Student: This site mixes exposed hydrophobic side chains with acidic, basic and amide groups. How does a binder cover the greasy parts while satisfying their polar neighbours? The target is an Acidilobus DNA/RNA-binding protein with an Alba-like domain.

Its sequence, possibly a single domain, is: MESRSRINVTSSSSAEDYALQAILEFNKGFKQVELYADSDDACKLVDVYLIMKQRMGEALRVVSADVGSSRPRGRNAGYLSIIIERLA

The starting binder, a nanobody, is: EVQLVESGGGLVQPGGSLTLSCAASGFTFSTYIMAWYRQAPGKKRELVAGVDTDGSTYYMDSVKGRFTISRDNAKNSVYLQMNSLRAEDTAVYYCAAISLSNGYADYWGQGTLVTVSS

Here is the predicted structure of the unmutated complex.
Amino acid sequence: MESRSRINVTSSSSAEDYALQAILEFNKGFKQVELYADSDDACKLVDVYLIMKQRMGEALRVVSADVGSSRPRGRNAGYLSIIIERLA
Amino acid sequence: EVQLVESGGGLVQPGGSLTLSCAASGFTFSTYIMAWYRQAPGKKRELVAGVDTDGSTYYMDSVKGRFTISRDNAKNSVYLQMNSLRAEDTAVYYCAAISLSNGYADYWGQGTLVTVSS
Repeated sequence: MESRSRINVTSSSSAEDYALQAILEFNKGFKQVELYADSDDACKLVDVYLIMKQRMGEALRVVSADVGSSRPRGRNAGYLSIIIERLA
Repeated sequence: EVQLVESGGGLVQPGGSLTLSCAASGFTFSTYIMAWYRQAPGKKRELVAGVDTDGSTYYMDSVKGRFTISRDNAKNSVYLQMNSLRAEDTAVYYCAAISLSNGYADYWGQGTLVTVSS
């Protein structure tokens, strides 16, 4: 059983659409959802989280948040990852 | 007593169409996200489509343009219009009601079987 589902946040959908998807993904049998974006979409990823937090309040917990580089050579390609879970 | 009752499943040929319905009772339908999930034997549950309380929708990539989710709060019902059906759409389809305040599917239907076969 996979413990985590990953959503790649890009320009292809709105933050509201990604927030809906994330809520629905929890009910596929995953304990955690990872919201992942490269640096170009990091602000949208934060907006997705804030939309979910506004709705769920204390029922939503941040497990971890990571920033880093996926390409340390040449042009630096940053990423942001936020792993979240539902509380009872 | 809370109920979600799916209907509309059946046997259909590739390229055909079906409309699934999910009738809800026993809870405040208009405050829930409604969604269709599906599961084929031996496979993981898939999220097919969802509709938020404000009418916003989500679709899995393989069904975009072929499936349409809608809700009717006056009838406490959610629908899935399935067009251009393919063999890979064969599954048991489940209706679910997801609480906005905690994100849990509080209620699930019993499922309706859709078989796409020539």

Tutor: All structures and outcomes here are computed predictions about the interface, not measurements. Numbering is sequential along each chain, with no antibody scheme, and mutations are always in the binder.

Student: The first trial is Y58R, in CDR2, where the tyrosine rests against target L20, Q21 and L24. What happens?

Tutor: Predicted affinity rises, and Y58R is carried forward. The arginine hydrogen-bonds to target S13 and Q21 and lies along D17, L20 and Q21. A polar, non-aromatic side chain may suit this partly polar patch better than a ring.

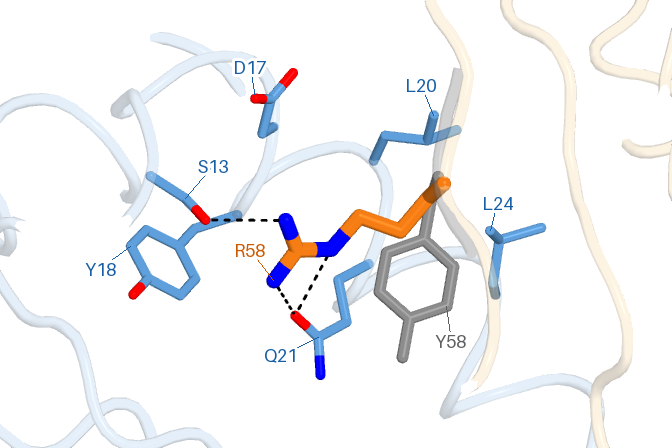
Y58R near target S13, D17, L20 and Q21, with the old side chain gray, the new one orange and target residues blue. Here and below, any dashes link polar atoms that lie close in one sampled model; only those that persist from model to model count as bonds in the text.

Student: What about G50N/G103A? G50 in CDR2 grazes target L20 and L24, while G103 in CDR3 makes backbone hydrogen bonds to target N27 and R86.

Tutor: It is far less likely to bind, by the model, than the best design so far. No reliable pose emerges. Either position may lack room for a side chain.

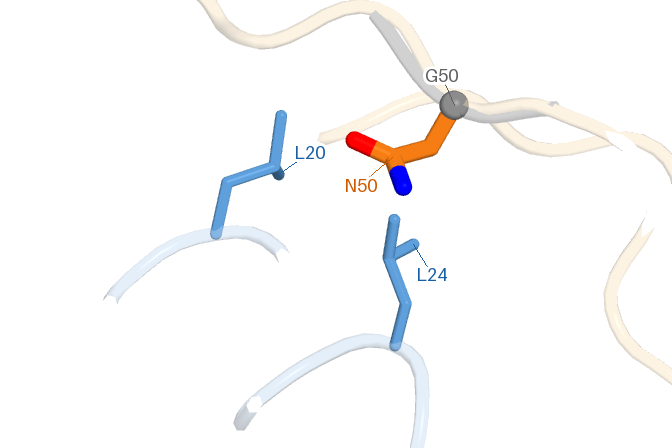
G50N laid onto the earlier design's pose, beside target L20 and L24.

Student: Next is R58Y/S101M/A105N. R58 has the contacts just described. In CDR3, S101 brushes target R55, M56 and A59, and A105 touches target N27 and bonds to it through the backbone.

Tutor: Predicted affinity falls sharply. Y58 touches target L20 and Q21, M101 and N105 make no lasting contact, and binder G103 loses both backbone bonds. A disturbed CDR3 may compound the cost of restoring tyrosine.

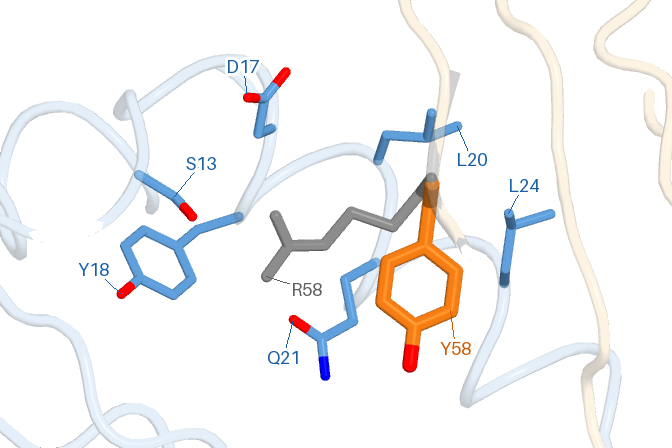
R58Y beside target S13, D17, L20 and Q21.

Student: And D54L/Y104W/A105I? D54 in CDR2 has no stable contact, Y104 in CDR3 leans on target R86, and A105 meets target N27.

Tutor: This outperforms the best design so far in silico, and all three mutations stay. W104 contacts target R86 and A88 and hydrogen-bonds to the L87 backbone. I105 touches target N27 without the backbone bond, and L54 finds no steady partner. Elsewhere, binder Y37 shifts its hydrogen bond from the backbone of target L24 to that of N27, and binder S56 engages target D17. Tryptophan's broad ring and NH donor plausibly help, though this trial doesn't isolate them.

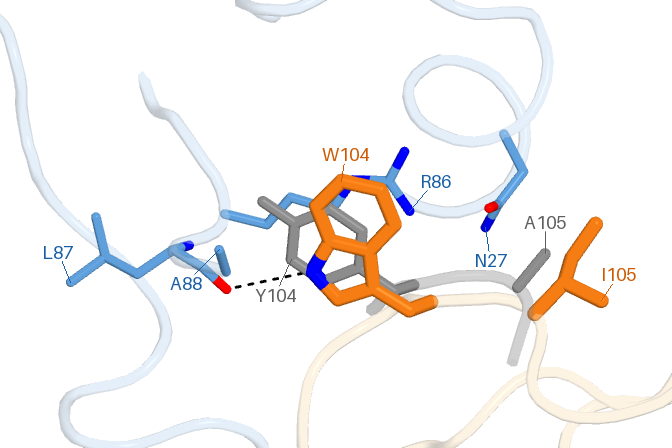
Y104W/A105I with target N27, R86, L87 and A88.

Student: How does D52S/I98T/W104Y fare? D52 in CDR2 touches target L20 and forms a salt bridge with R55. I98 in CDR3 skims target I23, L24 and N27, and W104 holds the target's last three residues.

Tutor: It underperforms badly in silico, and the binder cannot be placed with confidence. Losing the tryptophan may contribute, but the three effects cannot be separated.

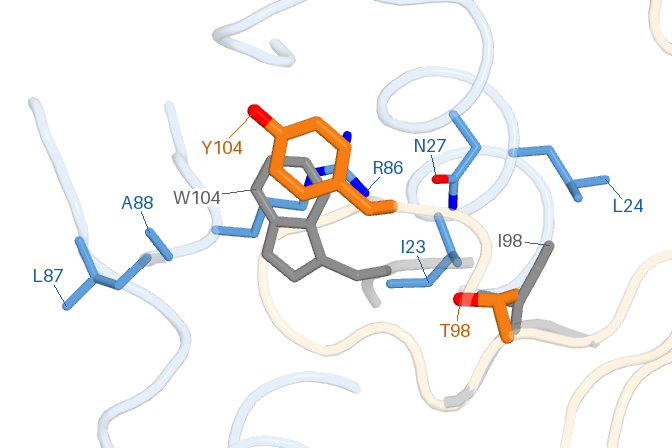
W104Y/I98T laid onto the earlier design's pose, near target I23, L24, N27 and R86 to A88.

Student: Then comes L100Q/W104D. L100 in CDR3 lies against target R55, and W104 against target R86 and A88.

Tutor: Predicted affinity falls steeply. Q100 adds a hydrogen bond to target R55 and D104 forms a salt bridge with target R86, but the contacts with L87 and A88 go. Exposed polar pairs compete with water, so they probably repay little of the lost packing.

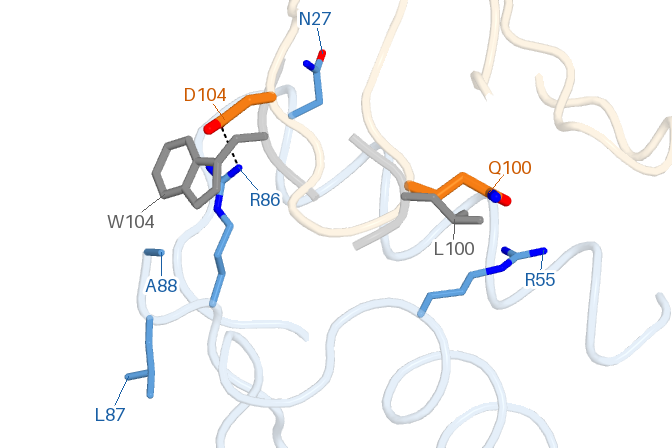
W104D/L100Q with target R55, R86, L87 and A88.

Student: What of R58V/I98T/W104Y? R58 bonds to target S13 and Q21, I98 lightly meets target I23, L24 and N27, and W104 bonds to the target's L87 backbone.

Tutor: By the model, binding is much less likely, with no dependable pose. Valine cannot make arginine's side-chain bonds, but I98T/W104Y also appears in an earlier losing variant, so that pair is suspect too.

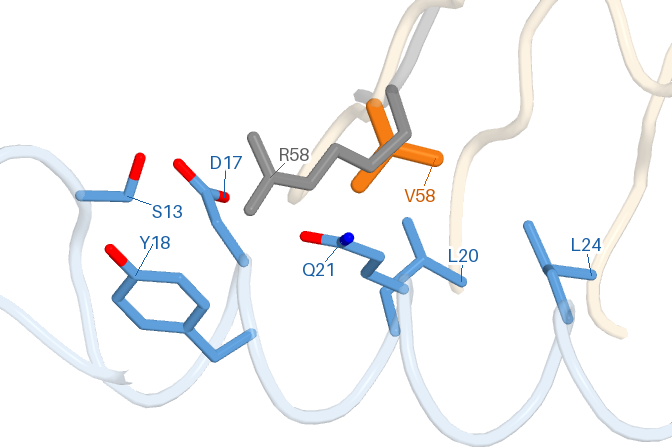
R58V near target S13, D17, L20 and Q21.

Student: And G50L/D52L? G50 sits just within reach of target L20 and L24, and D52 pairs with target R55.

Tutor: There is a large fall in predicted affinity, and no trustworthy pose to inspect. Leucines might seem suited to a hydrophobic patch, but they may crowd this closely fitting surface.

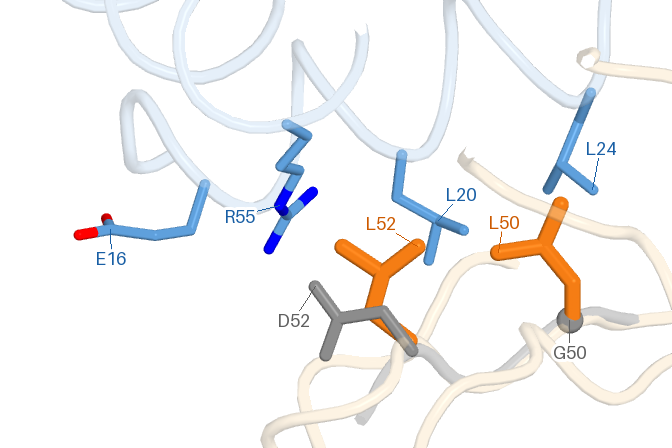
D52L/G50L laid onto the earlier design's pose, near target E16, L20, L24 and R55.

Student: S56E is a single mutation in CDR2. The serine touches target E16 and D17 and hydrogen-bonds to D17. What follows?

Tutor: The variant is far less likely to bind, by the model. E56 puts negative charge beside target D17, so repulsion is the likely cause. Binder R58 gains a salt bridge with target D17 but loses its bond to S13, and binder D52 loses its bridge to target R55.

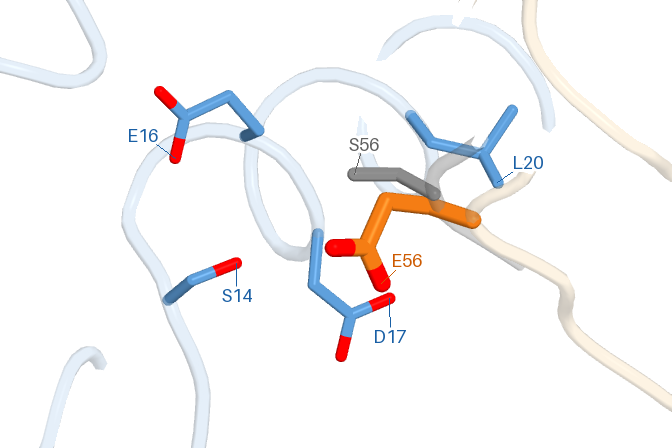
S56E beside target S14, E16, D17 and L20.

Student: What does I33D/S101D do? I33 in CDR1 nestles against target L20 and I23, while S101 only brushes target R55, M56 and A59.

Tutor: It strongly underperforms in silico, leaving the pose uncertain. Burying a carboxylate against two hydrophobic residues is probably costly, although S101D may share the blame.

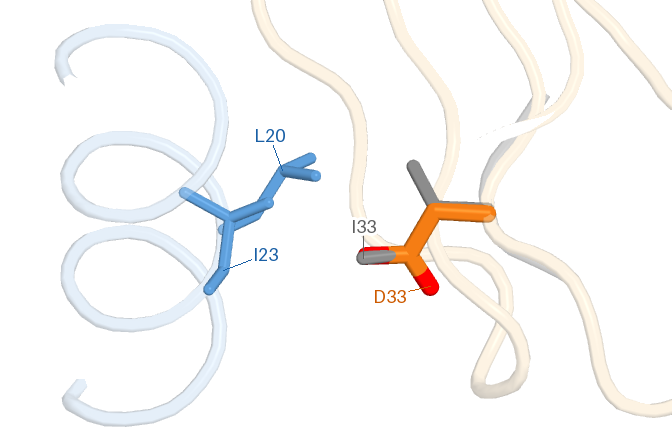
I33D laid onto the earlier design's pose, against target L20 and I23.

Student: Now R58S alone. The arginine bonds to target S13 and Q21 and stretches across D17, L20 and L24.

Tutor: Predicted affinity is essentially unchanged, and the best design so far keeps R58. S58 touches only target L20, while binder I98 gains contact with target N27. Arginine's contacts thus look dispensable here, and its earlier advantage may partly reflect removal of the tyrosine.

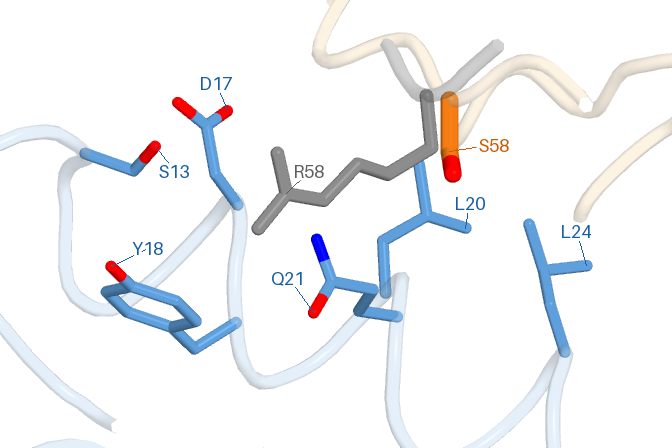
R58S with target S13, D17, L20, Q21 and L24.

Student: How about D52R/L54W/G103R? D52 pairs with target R55, L54 has no regular partner, and G103's backbone bonds to target N27 and R86.

Tutor: Predicted affinity falls a long way, and no convincing pose is found. The new arginines could be repelled by target R55 and R86, or the added bulk may not fit.

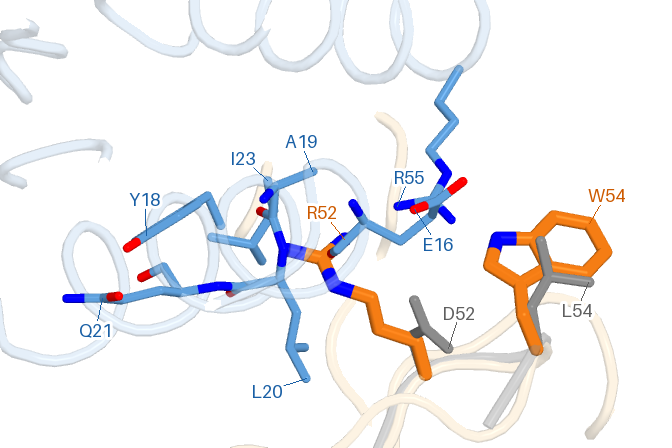
D52R/L54W laid onto the earlier design's pose, near target E16, L20, I23 and R55.

Student: And W104V by itself? The tryptophan covers target R86 and A88 and bonds to the L87 backbone.

Tutor: It underperforms by a wide margin in silico. Valine scarcely reaches target N27 and R86. Binder Y37 also loses its bond to target N27, and binder L47 its contact with target K28. This isolates position 104 and suggests that the large ring steadies the wider interface.

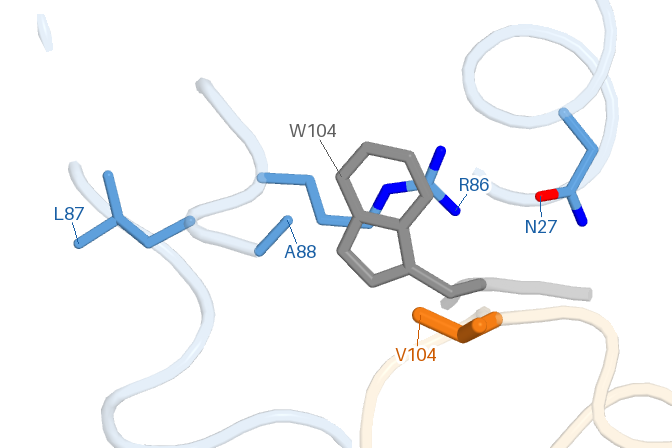
W104V beside target N27, R86, L87 and A88.

Student: Next is D52S/S56R. D52 contacts target L20 and R55, and S56 contacts target E16 and D17.

Tutor: This design is more likely to bind, by the model, and both mutations join the best design so far. R56 forms a salt bridge with target D17 and a hydrogen bond to S14. S52 still touches target L20 but gives up the bridge to R55. Given the S56E result, charge complementarity at 56 is a plausible reason, though neither mutation is tested alone.

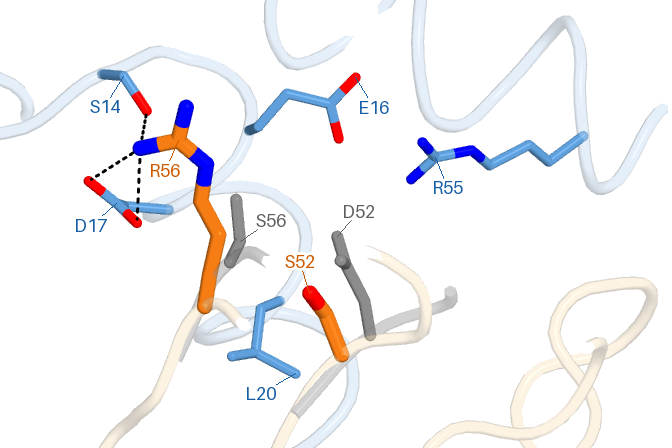
S56R/D52S with target S14, D17, L20 and R55.

Student: What happens with R56S/R58V/W104Y? R56 bonds to target S14 and D17, R58 to target S13 and Q21, and W104 to the target's L87 backbone.

Tutor: Predicted affinity falls heavily. S56 hydrogen-bonds to target D17, V58 touches target L20, Q21 and L24, and Y104 lies along target R86 to A88. Much packing survives, so the lost salt bridge and hydrogen bonds may together explain the drop.

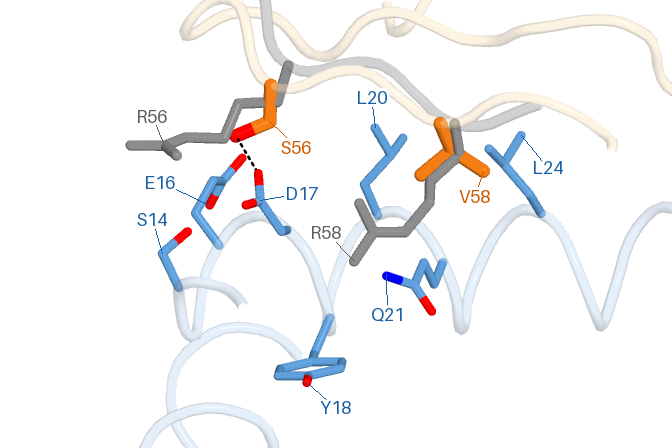
R58V/R56S near target S14, D17, L20, Q21 and L24.

Student: And W104E, which replaces the ring lying against target R86 and A88 with an acid?

Tutor: Binding becomes far less likely, by the model, and the pose is unresolved. As with the aspartate variant, a charge opposite to target R86 seems a poor substitute for the ring.

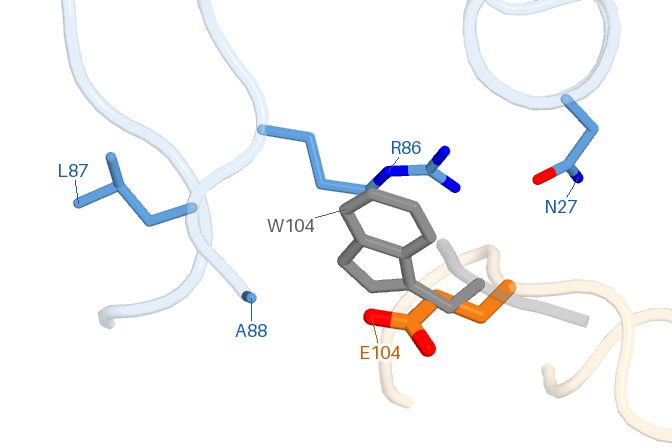
W104E with target N27, R86, L87 and A88.

Student: What about R58W/I98N? R58 reaches target S13, D17, L20, Q21 and L24, and I98 now rests on target N27.

Tutor: The pair greatly underperforms in silico, without a credible pose. A ring at 58 may fit poorly, echoing tyrosine, or position 98 may need a hydrophobic residue.

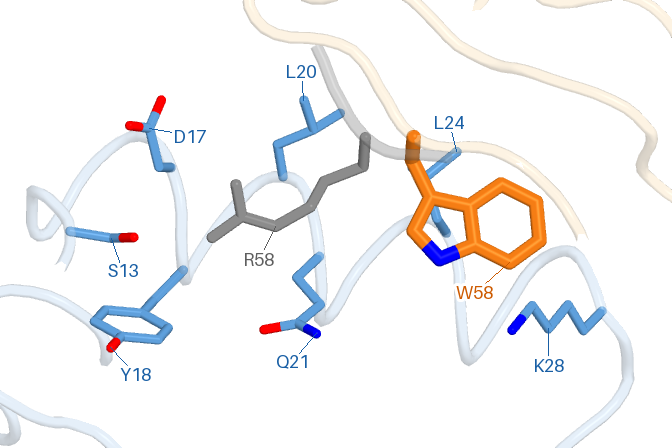
R58W near target D17, L20, Q21, L24 and K28.

Student: And S52F/R56M? S52 touches target L20, and R56 bonds to target S14 and D17.

Tutor: Predicted affinity falls far below that of the best design so far, and no placement is reliable. Methionine cannot keep the salt bridge, and phenylalanine may be too bulky at 52.

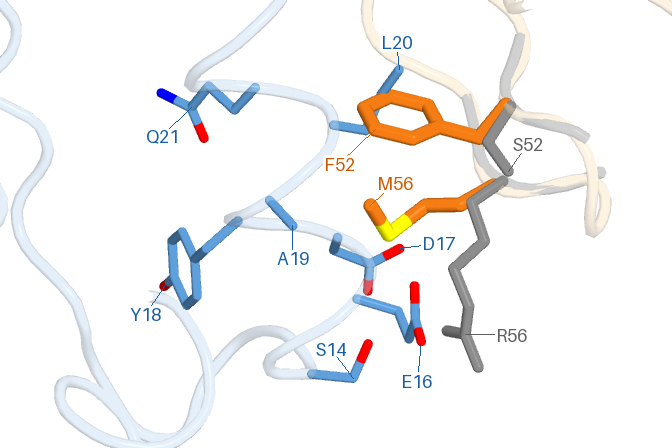
R56M/S52F laid onto the earlier design's pose, near target S14, E16, D17 and L20.

Student: Which design is best overall?

Tutor: The one carrying D52S/D54L/S56R/Y58R/Y104W/A105I. It far outperforms the starting nanobody in silico, and its interface is predicted with confidence.

Its sequence is: EVQLVESGGGLVQPGGSLTLSCAASGFTFSTYIMAWYRQAPGKKRELVAGVSTLGRTRYMDSVKGRFTISRDNAKNSVYLQMNSLRAEDTAVYYCAAISLSNGWIDYWGQGTLVTVSS

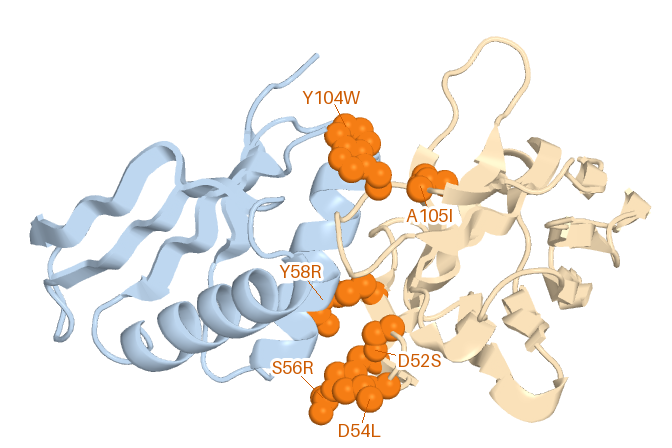
The whole final complex, with the target pale blue, the binder pale orange and side chains that differ from the start as orange spheres.

Student: So what does this target want from a binder?

Tutor: The predictions favor hydrophobic cover on the target's helix, with an anchor on either side. Binder I33 covers target L20 and I23, and framework L47 meets target L24 and K28. On one side they favor tryptophan at 104, against target R86 to A88. On the other they favor arginine at 56, facing target D17, together with serine at 52. Binder Y37, I98, G103 and I105 surround target N27, and binder L100 lies against target R55. Position 58 accepts arginine or serine about equally.

They most clearly disfavor glutamate at 56 and valine or glutamate at 104, and every variant that gives up the tryptophan does much worse. They also argue against enlarging binder G50 or G103, adding bulk at 52, or making 33 or 98 polar, though those warnings rest only on combined mutations.